# Mutating a minibinder against a BFN domain protein

The target is a BFN domain-containing protein from Phycisphaerae.

Target sequence: MQIQMELARILISETEDTHYLELREVEPASGEPRKFPILIGFNEAAAIERRLMGQVPPRPQTHELLASVVEELGYELERVEISDLSDHTFFAKLHLRSISDENDVREVDSRPSDAIALGVANSVPIYVAEAVLDEVCRTP

Starting binder sequence: MRIYSLLEKLLDLLKRSDLKEIAAQEKVRFIYWVEQLMEKVEENPDDLEVVKDEIISTLDFMAERFKGFLDDPNIKSVYDAVQAALDGLQ

Predicted structure:
Amino acid sequence: MQIQMELARILISETEDTHYLELREVEPASGEPRKFPILIGFNEAAAIERRLMGQVPPRPQTHELLASVVEELGYELERVEISDLSDHTFFAKLHLRSISDENDVREVDSRPSDAIALGVANSVPIYVAEAVLDEVCRTP
Amino acid sequence: MRIYSLLEKLLDLLKRSDLKEIAAQEKVRFIYWVEQLMEKVEENPDDLEVVKDEIISTLDFMAERFKGFLDDPNIKSVYDAVQAALDGLQ
């Protein structure tokens, strides 16, 4: 089962390598929305922050270029997913759909930071596997 | 605000410590949890009893999850100071 999440905020440390993004449950089944942080690199954090602030660079940067390549190859990004947590590492997938054949779908392995950056840039849904969300939100 | 200052000190220690056997993602989770606690303390400046149990359980969970957490004398000192300050609440 996949839970729809949204990027709630991003934290960039100017002095430490502890940048993270916060995902928050969109429609919690009950109670408070579940939230958790994902460690990201500075460049990925900066790219996401620029998009959230409405900045459009004069030349496509890495994530915008990647989105353009996907589109030029005849696919569109349908959704992104944080699909697994193994040995303290989050795994993500890009779910692509062919523009010309709606039954032609592709899953592409991705780092969470890249998946979220692409998802925000393309305004597509972000999902987290329920098993992952259960693990990261487990508290005493 | 004593609890807030202690949590802020813990946060600074977490950010600057080279806690050797903790994965970077887990360090970020600890930082995030302390930041969440600081927010809740700030939202309840005159009634820390509302957040007392959450602070205790979160810090205990952090100590359980990373066995070397309390071996750092600076972290241990702040952890003990938080516990003592919370014991003074009613």

Every structure and every effect on binding described here comes from computation, not experiment.

1. Is mutating the binder from R to N at position 16 and V to K at position 28 expected to enhance or reduce affinity? Result: Expected to reduce it. Position 16, in helix 1, only grazes the target, but V28 in helix 2 nestles against target T18, Y20, P37 and L39. Lysine keeps only Y20 and P37, and the binder's hydrogen bonds to target P37 and H88 disappear. A long, charged side chain probably suits this largely nonpolar patch poorly. The starting design remains the parent, the best design so far.

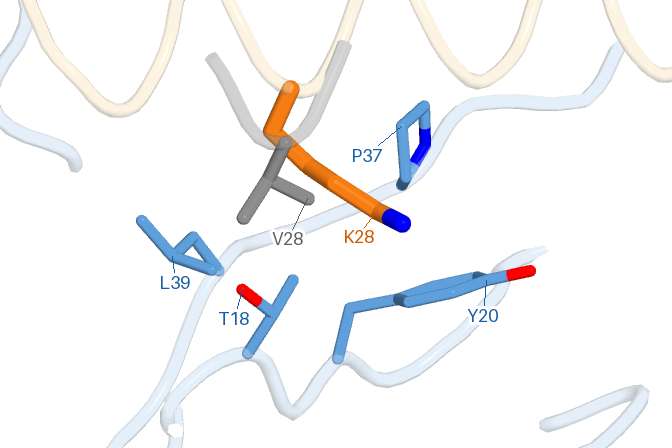
V to K at position 28, with the old side chain in gray, the new one in orange, and target T18, Y20, P37 and L39 in blue. The close-ups each come from a single predicted structure, whose polar contacts are dashed; some don't hold up in repeat predictions, and the text doesn't count them.

2. Do A to P at position 23 and E to D at position 64 improve or worsen predicted binding? Result: They improve it. Proline rests against target H88 as alanine did, while position 64 in helix 3 makes no lasting contact either way. The contacts do not explain the gain, though proline may stiffen the loop leading into helix 2. Both mutations carry forward.

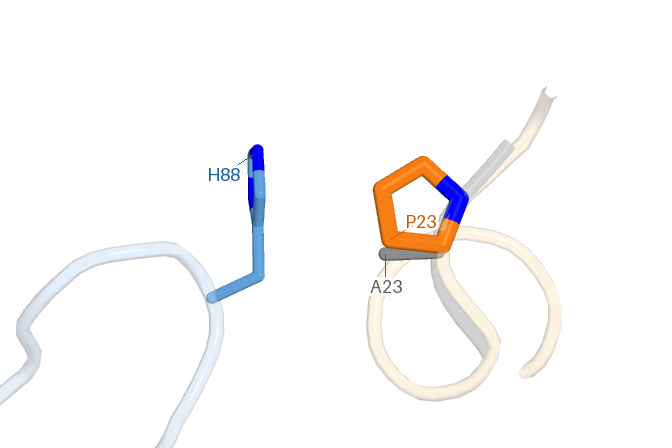
A to P at position 23, beside target H88.

3. With Q to Y at position 25 and Y to S at position 32, is predicted binding increased, decreased or unchanged? Result: Greatly decreased. In the parent, these helix 2 residues are both well connected. Q25 hydrogen-bonds to the backbone of target P37 and L39, and Y32 lies against target Y20 and P37 while hydrogen-bonding to E22. The variant cannot be placed reliably on the target, plausibly because it gives up both anchors at once. The parent stays.

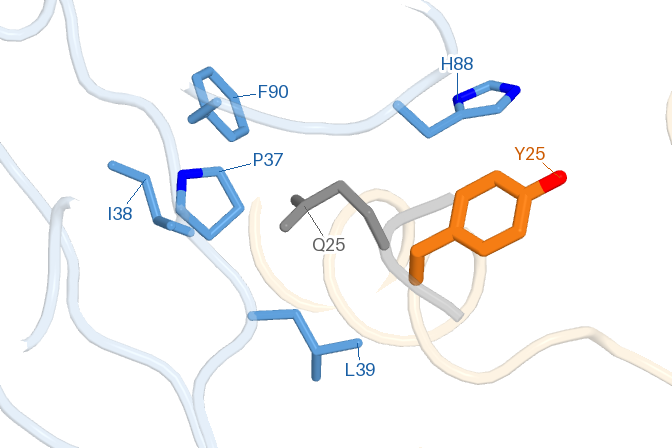
Q to Y at position 25, with target P37, I38, L39, H88 and F90.

4. True or false: Q to V at position 25 with E to D at position 26 is predicted to favor binding. Result: False; it is predicted to disfavor binding strongly. No trustworthy bound arrangement emerges. Valine has no amide to reproduce the hydrogen bonds of Q25, and aspartate shortens the helix 2 side chain that leans on target H88. The missing amide is the likelier cause, and neither mutation is kept.

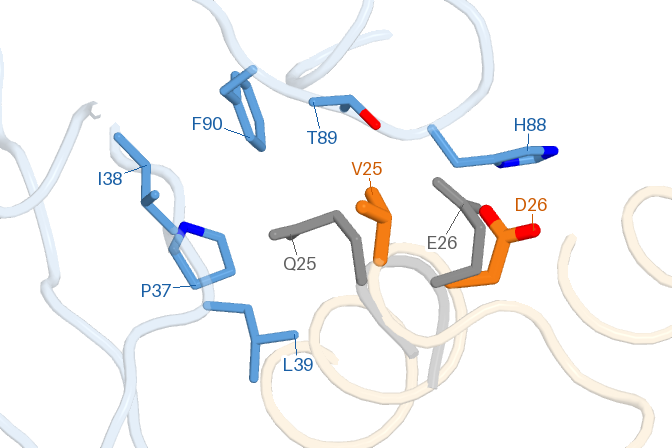
Q to V at position 25 and E to D at position 26, with target P37, I38, L39, H88 and F90.

5. Is the variant with Y to F at position 32 and W to L at position 33 predicted to bind less well than the parent? Result: No, comparable binding is predicted. Phenylalanine loses the hydrogen bond to target E22 but still covers Y20, E22 and P37, and adds K35 and F36. Next door in helix 2, leucine gives up a faint contact with target T139. The ring at position 32 may matter more than its hydroxyl. The parent is unchanged.

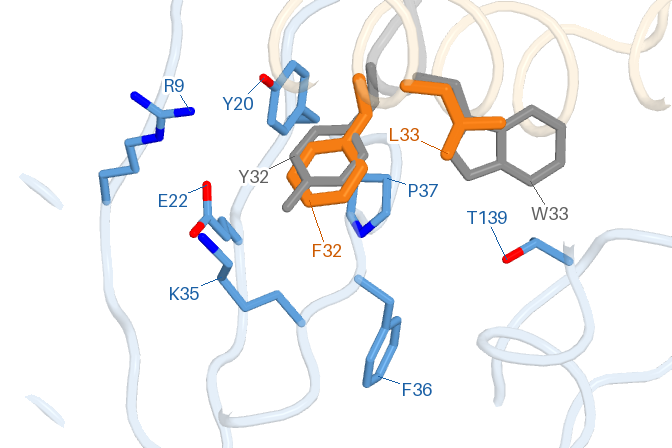
Y to F at position 32 and W to L at position 33, with target Y20, E22, K35, F36, P37 and T139.

6. What do Q to T at position 25 and F to L at position 61 do to predicted affinity? Result: They lower it sharply. Threonine bonds to the backbone of target H88, abandoning P37, I38, L39 and F90; it is probably too short to reach the strand that glutamine grips. In helix 3, leucine keeps phenylalanine's contact with target P140. A new salt bridge from binder E39 to target R9 does not compensate, and the variant is dropped.

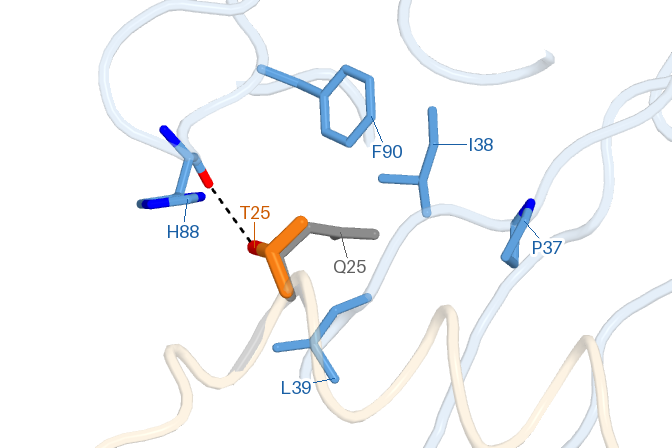
Q to T at position 25, with target P37, I38, L39, H88 and F90.

7. Are Y to W at position 32 and F to H at position 61 expected to enhance or reduce affinity? Result: Expected to enhance it. Tryptophan spreads across target Y20, K35, F36 and P37 and still hydrogen-bonds to E22, combining a broad ring with a hydrogen-bond donor. Histidine stays against target P140, where binder W33 now joins it. Either mutation could be responsible, and both enter the parent.

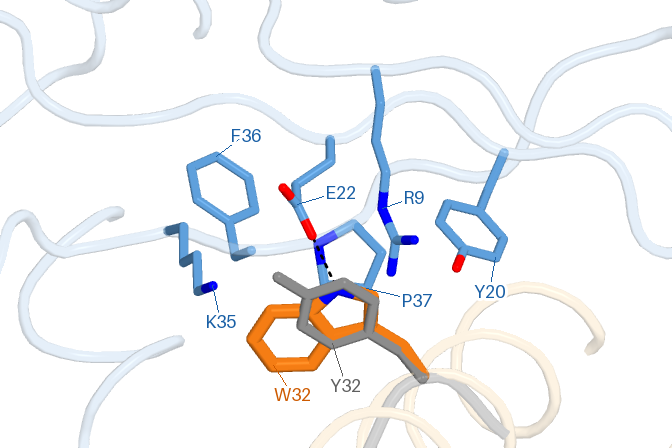
Y to W at position 32, with target Y20, E22, K35, F36 and P37.

8. Do P to S at position 23 and H to Y at position 61 improve or worsen predicted binding? Result: They worsen it. Serine only brushes target H88, where proline sits snugly, and may also loosen the loop. Tyrosine keeps the contact with target P140, and binder R65 gains a hydrogen bond to target H88. The visible loss is at position 23, though tyrosine may contribute. The parent stands.

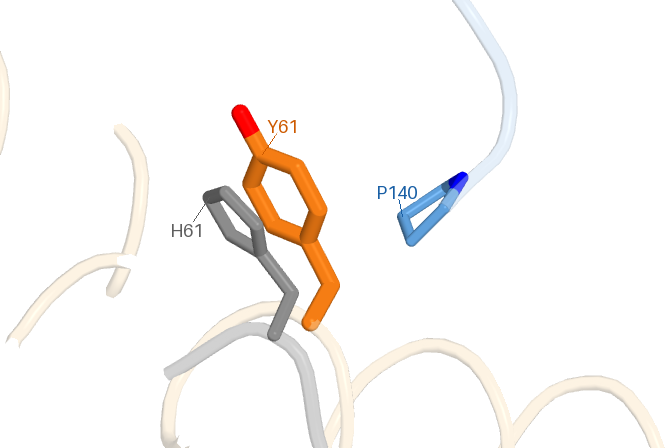
H to Y at position 61, beside target P140.

9. How would you classify predicted binding after M to S at position 1, R to Q at position 29 and F to H at position 69: increased, decreased or unchanged? Result: Increased. Positions 1 and 69 lie in loops without stable target contacts. In helix 2, R29 skims target P37 and V136, whereas glutamine settles against P37. A shorter, neutral side chain may fit that nonpolar spot better, but its effect is not isolated. All three mutations are kept.

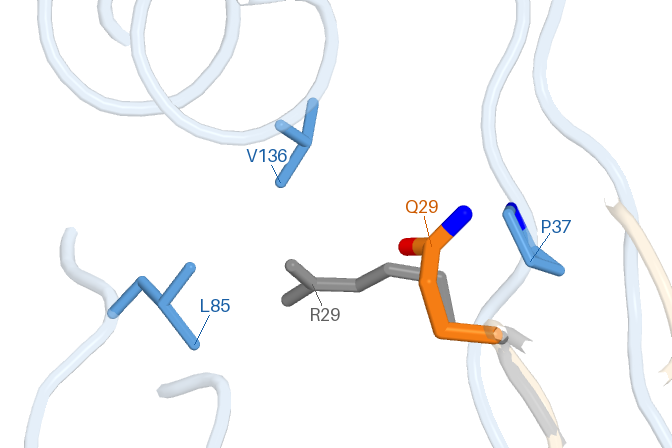
R to Q at position 29, with target P37, L85 and V136.

10. True or false: P to F at position 23, Q to L at position 25 and E to R at position 26 are together predicted to favor binding. Result: False; they are predicted to disfavor it heavily. All three parent residues touch target H88, and the variant finds no convincing binding position. Leucine is close to glutamine in size but cannot make its hydrogen bonds, and the two bulkier neighbors may crowd the site. None is adopted.

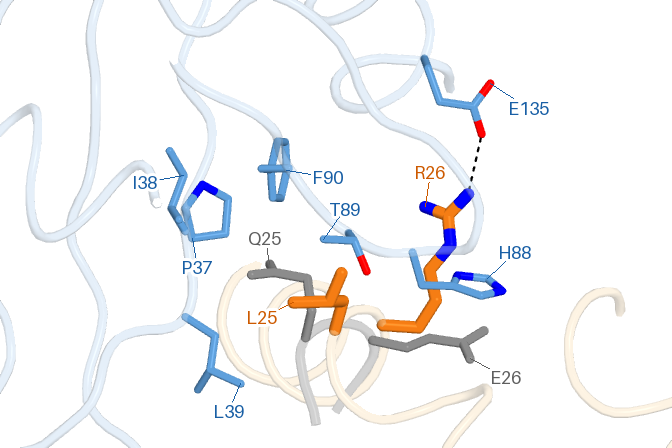
Q to L at position 25 and E to R at position 26, with target P37, L39, H88 and F90.

11. Is the variant with E to D at position 26, E to V at position 35 and H to V at position 61 predicted to bind less well than the parent? Result: Yes, weaker binding is predicted. D26 hydrogen-bonds to target H88, V61 still meets target P140, and binder E39 pairs with target R9. However, valine at position 35 in helix 2 forfeits the hydrogen bond to target Y20. Binder Q25 also loses touch with target H88, and binder S57 loses a hydrogen bond to target P140. These losses apparently outweigh the gains, so the parent stays.

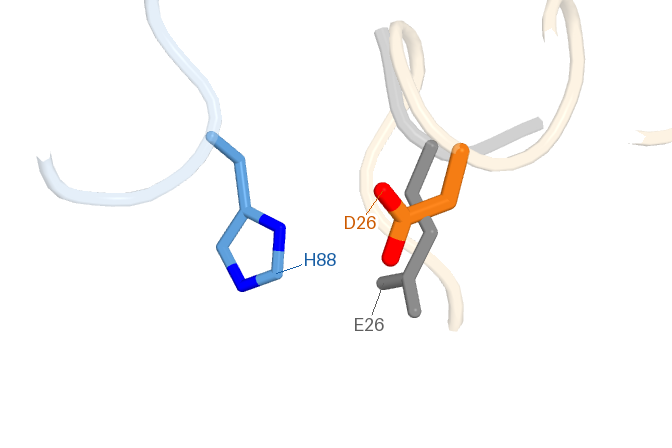
E to D at position 26, beside target H88.

12. What do A to G at position 24 and T to I at position 58 do to predicted affinity? Result: They raise it. Position 24, at the start of helix 2, has only a glancing contact with target L39 before and after. Position 58 in helix 3 has no persistent contact. The contacts offer no explanation, though a subtle change in how the binder's helices sit is possible. This variant becomes the parent.

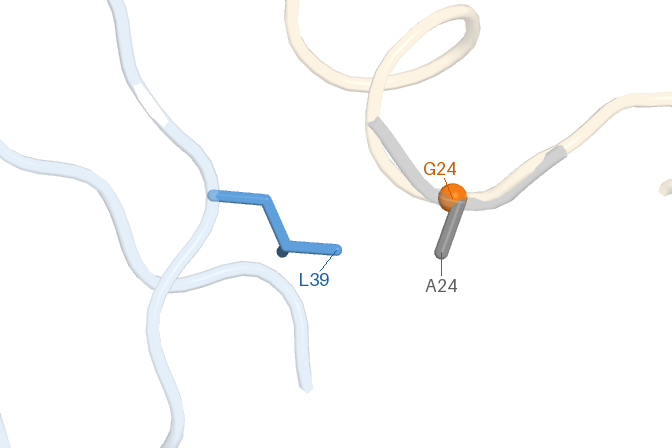
A to G at position 24, near target L39.

13. Are Q to N at position 25 and E to N at position 35 expected to enhance or reduce affinity? Result: Expected to reduce it greatly. N25 retains an amide but is one carbon shorter, bonding to the backbone of target L39 and H88 while losing P37 and I38. N35 no longer hydrogen-bonds to target Y20, and the bond from binder Q36 to target K35 also goes. Reach appears to matter as well as chemistry. The parent is retained.

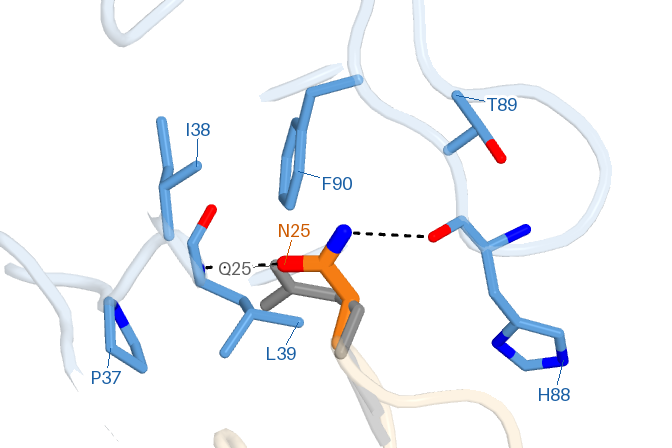
Q to N at position 25, with target P37, I38, L39, H88 and F90.

14. Do W to Y at position 33 and H to V at position 61 improve or worsen predicted binding? Result: They worsen it. In the parent, both residues press against target P140. Valine maintains its contact, but tyrosine leaves P140 and merely grazes target V136. Smaller side chains probably cover the proline less well, and neither carries forward.

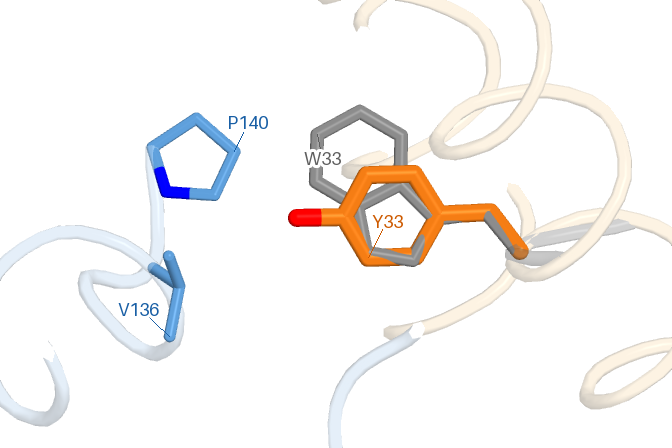
W to Y at position 33, with target V136 and P140.

15. With P to N at position 23 and W to L at position 32, is predicted binding increased, decreased or unchanged? Result: Greatly decreased. Asparagine still touches target H88. Leucine keeps target K35, F36 and P37 but loses Y20 and the hydrogen bond to E22. Binder E35 trades its bond to target Y20 for a salt bridge with R9, ending up near the like-charged target E22. Losing the aromatic ring seems to unsettle this whole patch, although losing proline may also count. The parent stays.

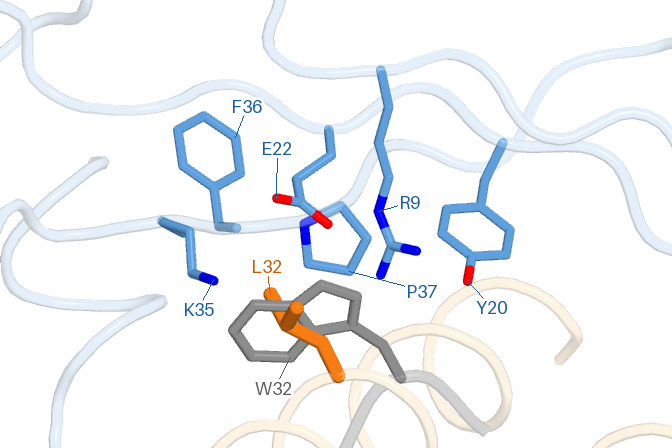
W to L at position 32, with target R9, Y20, E22, K35, F36 and P37.

16. True or false: Q to N at position 25, S to T at position 57 and H to L at position 61 are together predicted to favor binding. Result: False; predicted binding is far weaker. In helix 3, T57 makes firmer contact with target P140 than serine does, and L61 stays there too, but binder W33 pulls away. N25 again loses target P37 and I38. The same shift occurs in variant 13 with a different accompanying mutation, which points toward position 25. The variant is set aside.

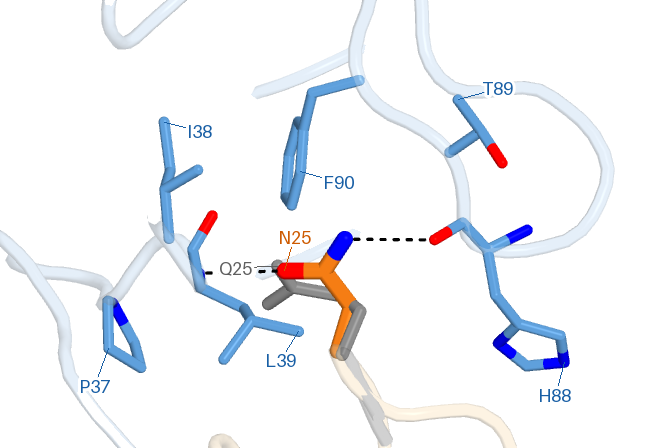
Q to N at position 25, with target P37, I38, L39, H88 and F90.

17. Is the variant with E to D at position 35 and S to Q at position 57 predicted to bind less well than the parent? Result: No, comparable binding is predicted. Aspartate swaps the hydrogen bond to target Y20 for a salt bridge with target R9. Glutamine turns light contacts into a firmer one with target T139 and a hydrogen bond to the backbone of P140. Gains and losses may cancel, and the parent stands.

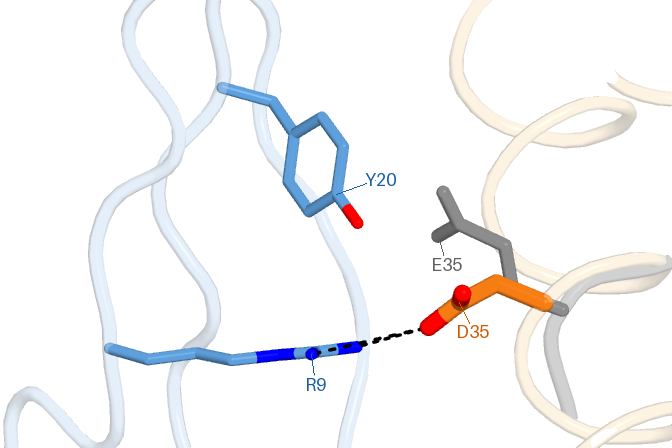
E to D at position 35, with target R9 and Y20.

The best design is variant 12, which accumulates the mutations of variants 2, 7, 9 and 12. Its modelled interface is confident, and it is predicted to bind far better than the starting design.

Final binder sequence: SRIYSLLEKLLDLLKRSDLKEIPGQEKVQFIWWVEQLMEKVEENPDDLEVVKDEIISILDHMADRFKGHLDDPNIKSVYDAVQAALDGLQ

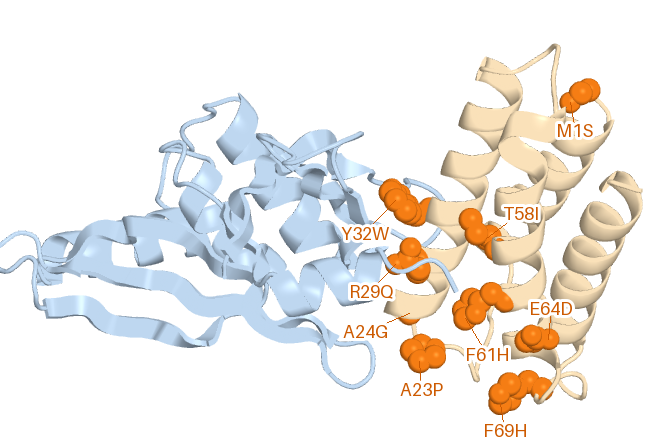
The final complex, with the target in pale blue, the binder in pale orange, and side chains that differ from the start as orange spheres.

For this target, the predictions favor an interface carried by binder helix 2. Above all, they favor glutamine at position 25, whose amide reaches the backbone of target P37 and L39. Every variant replacing it fares far worse, though each also carries other mutations. Position 32 suits an aromatic ring across target Y20, K35, F36 and P37, with tryptophan also bonding to E22. Position 28 appears to suit a compact nonpolar residue, and position 35 an acidic one that can engage target Y20 or R9.

Around that core, the favored design places P23 and E26 against target H88, Q29 against target P37, I31 against target T18, and Q36 within hydrogen-bonding reach of target K35. Binder W33 and H61 share target P140. The predictions argue against shortening or removing the amide at position 25, putting lysine at 28, dropping the ring at 32, or giving up proline at 23. They also caution against accepting a new polar contact at the cost of these established ones.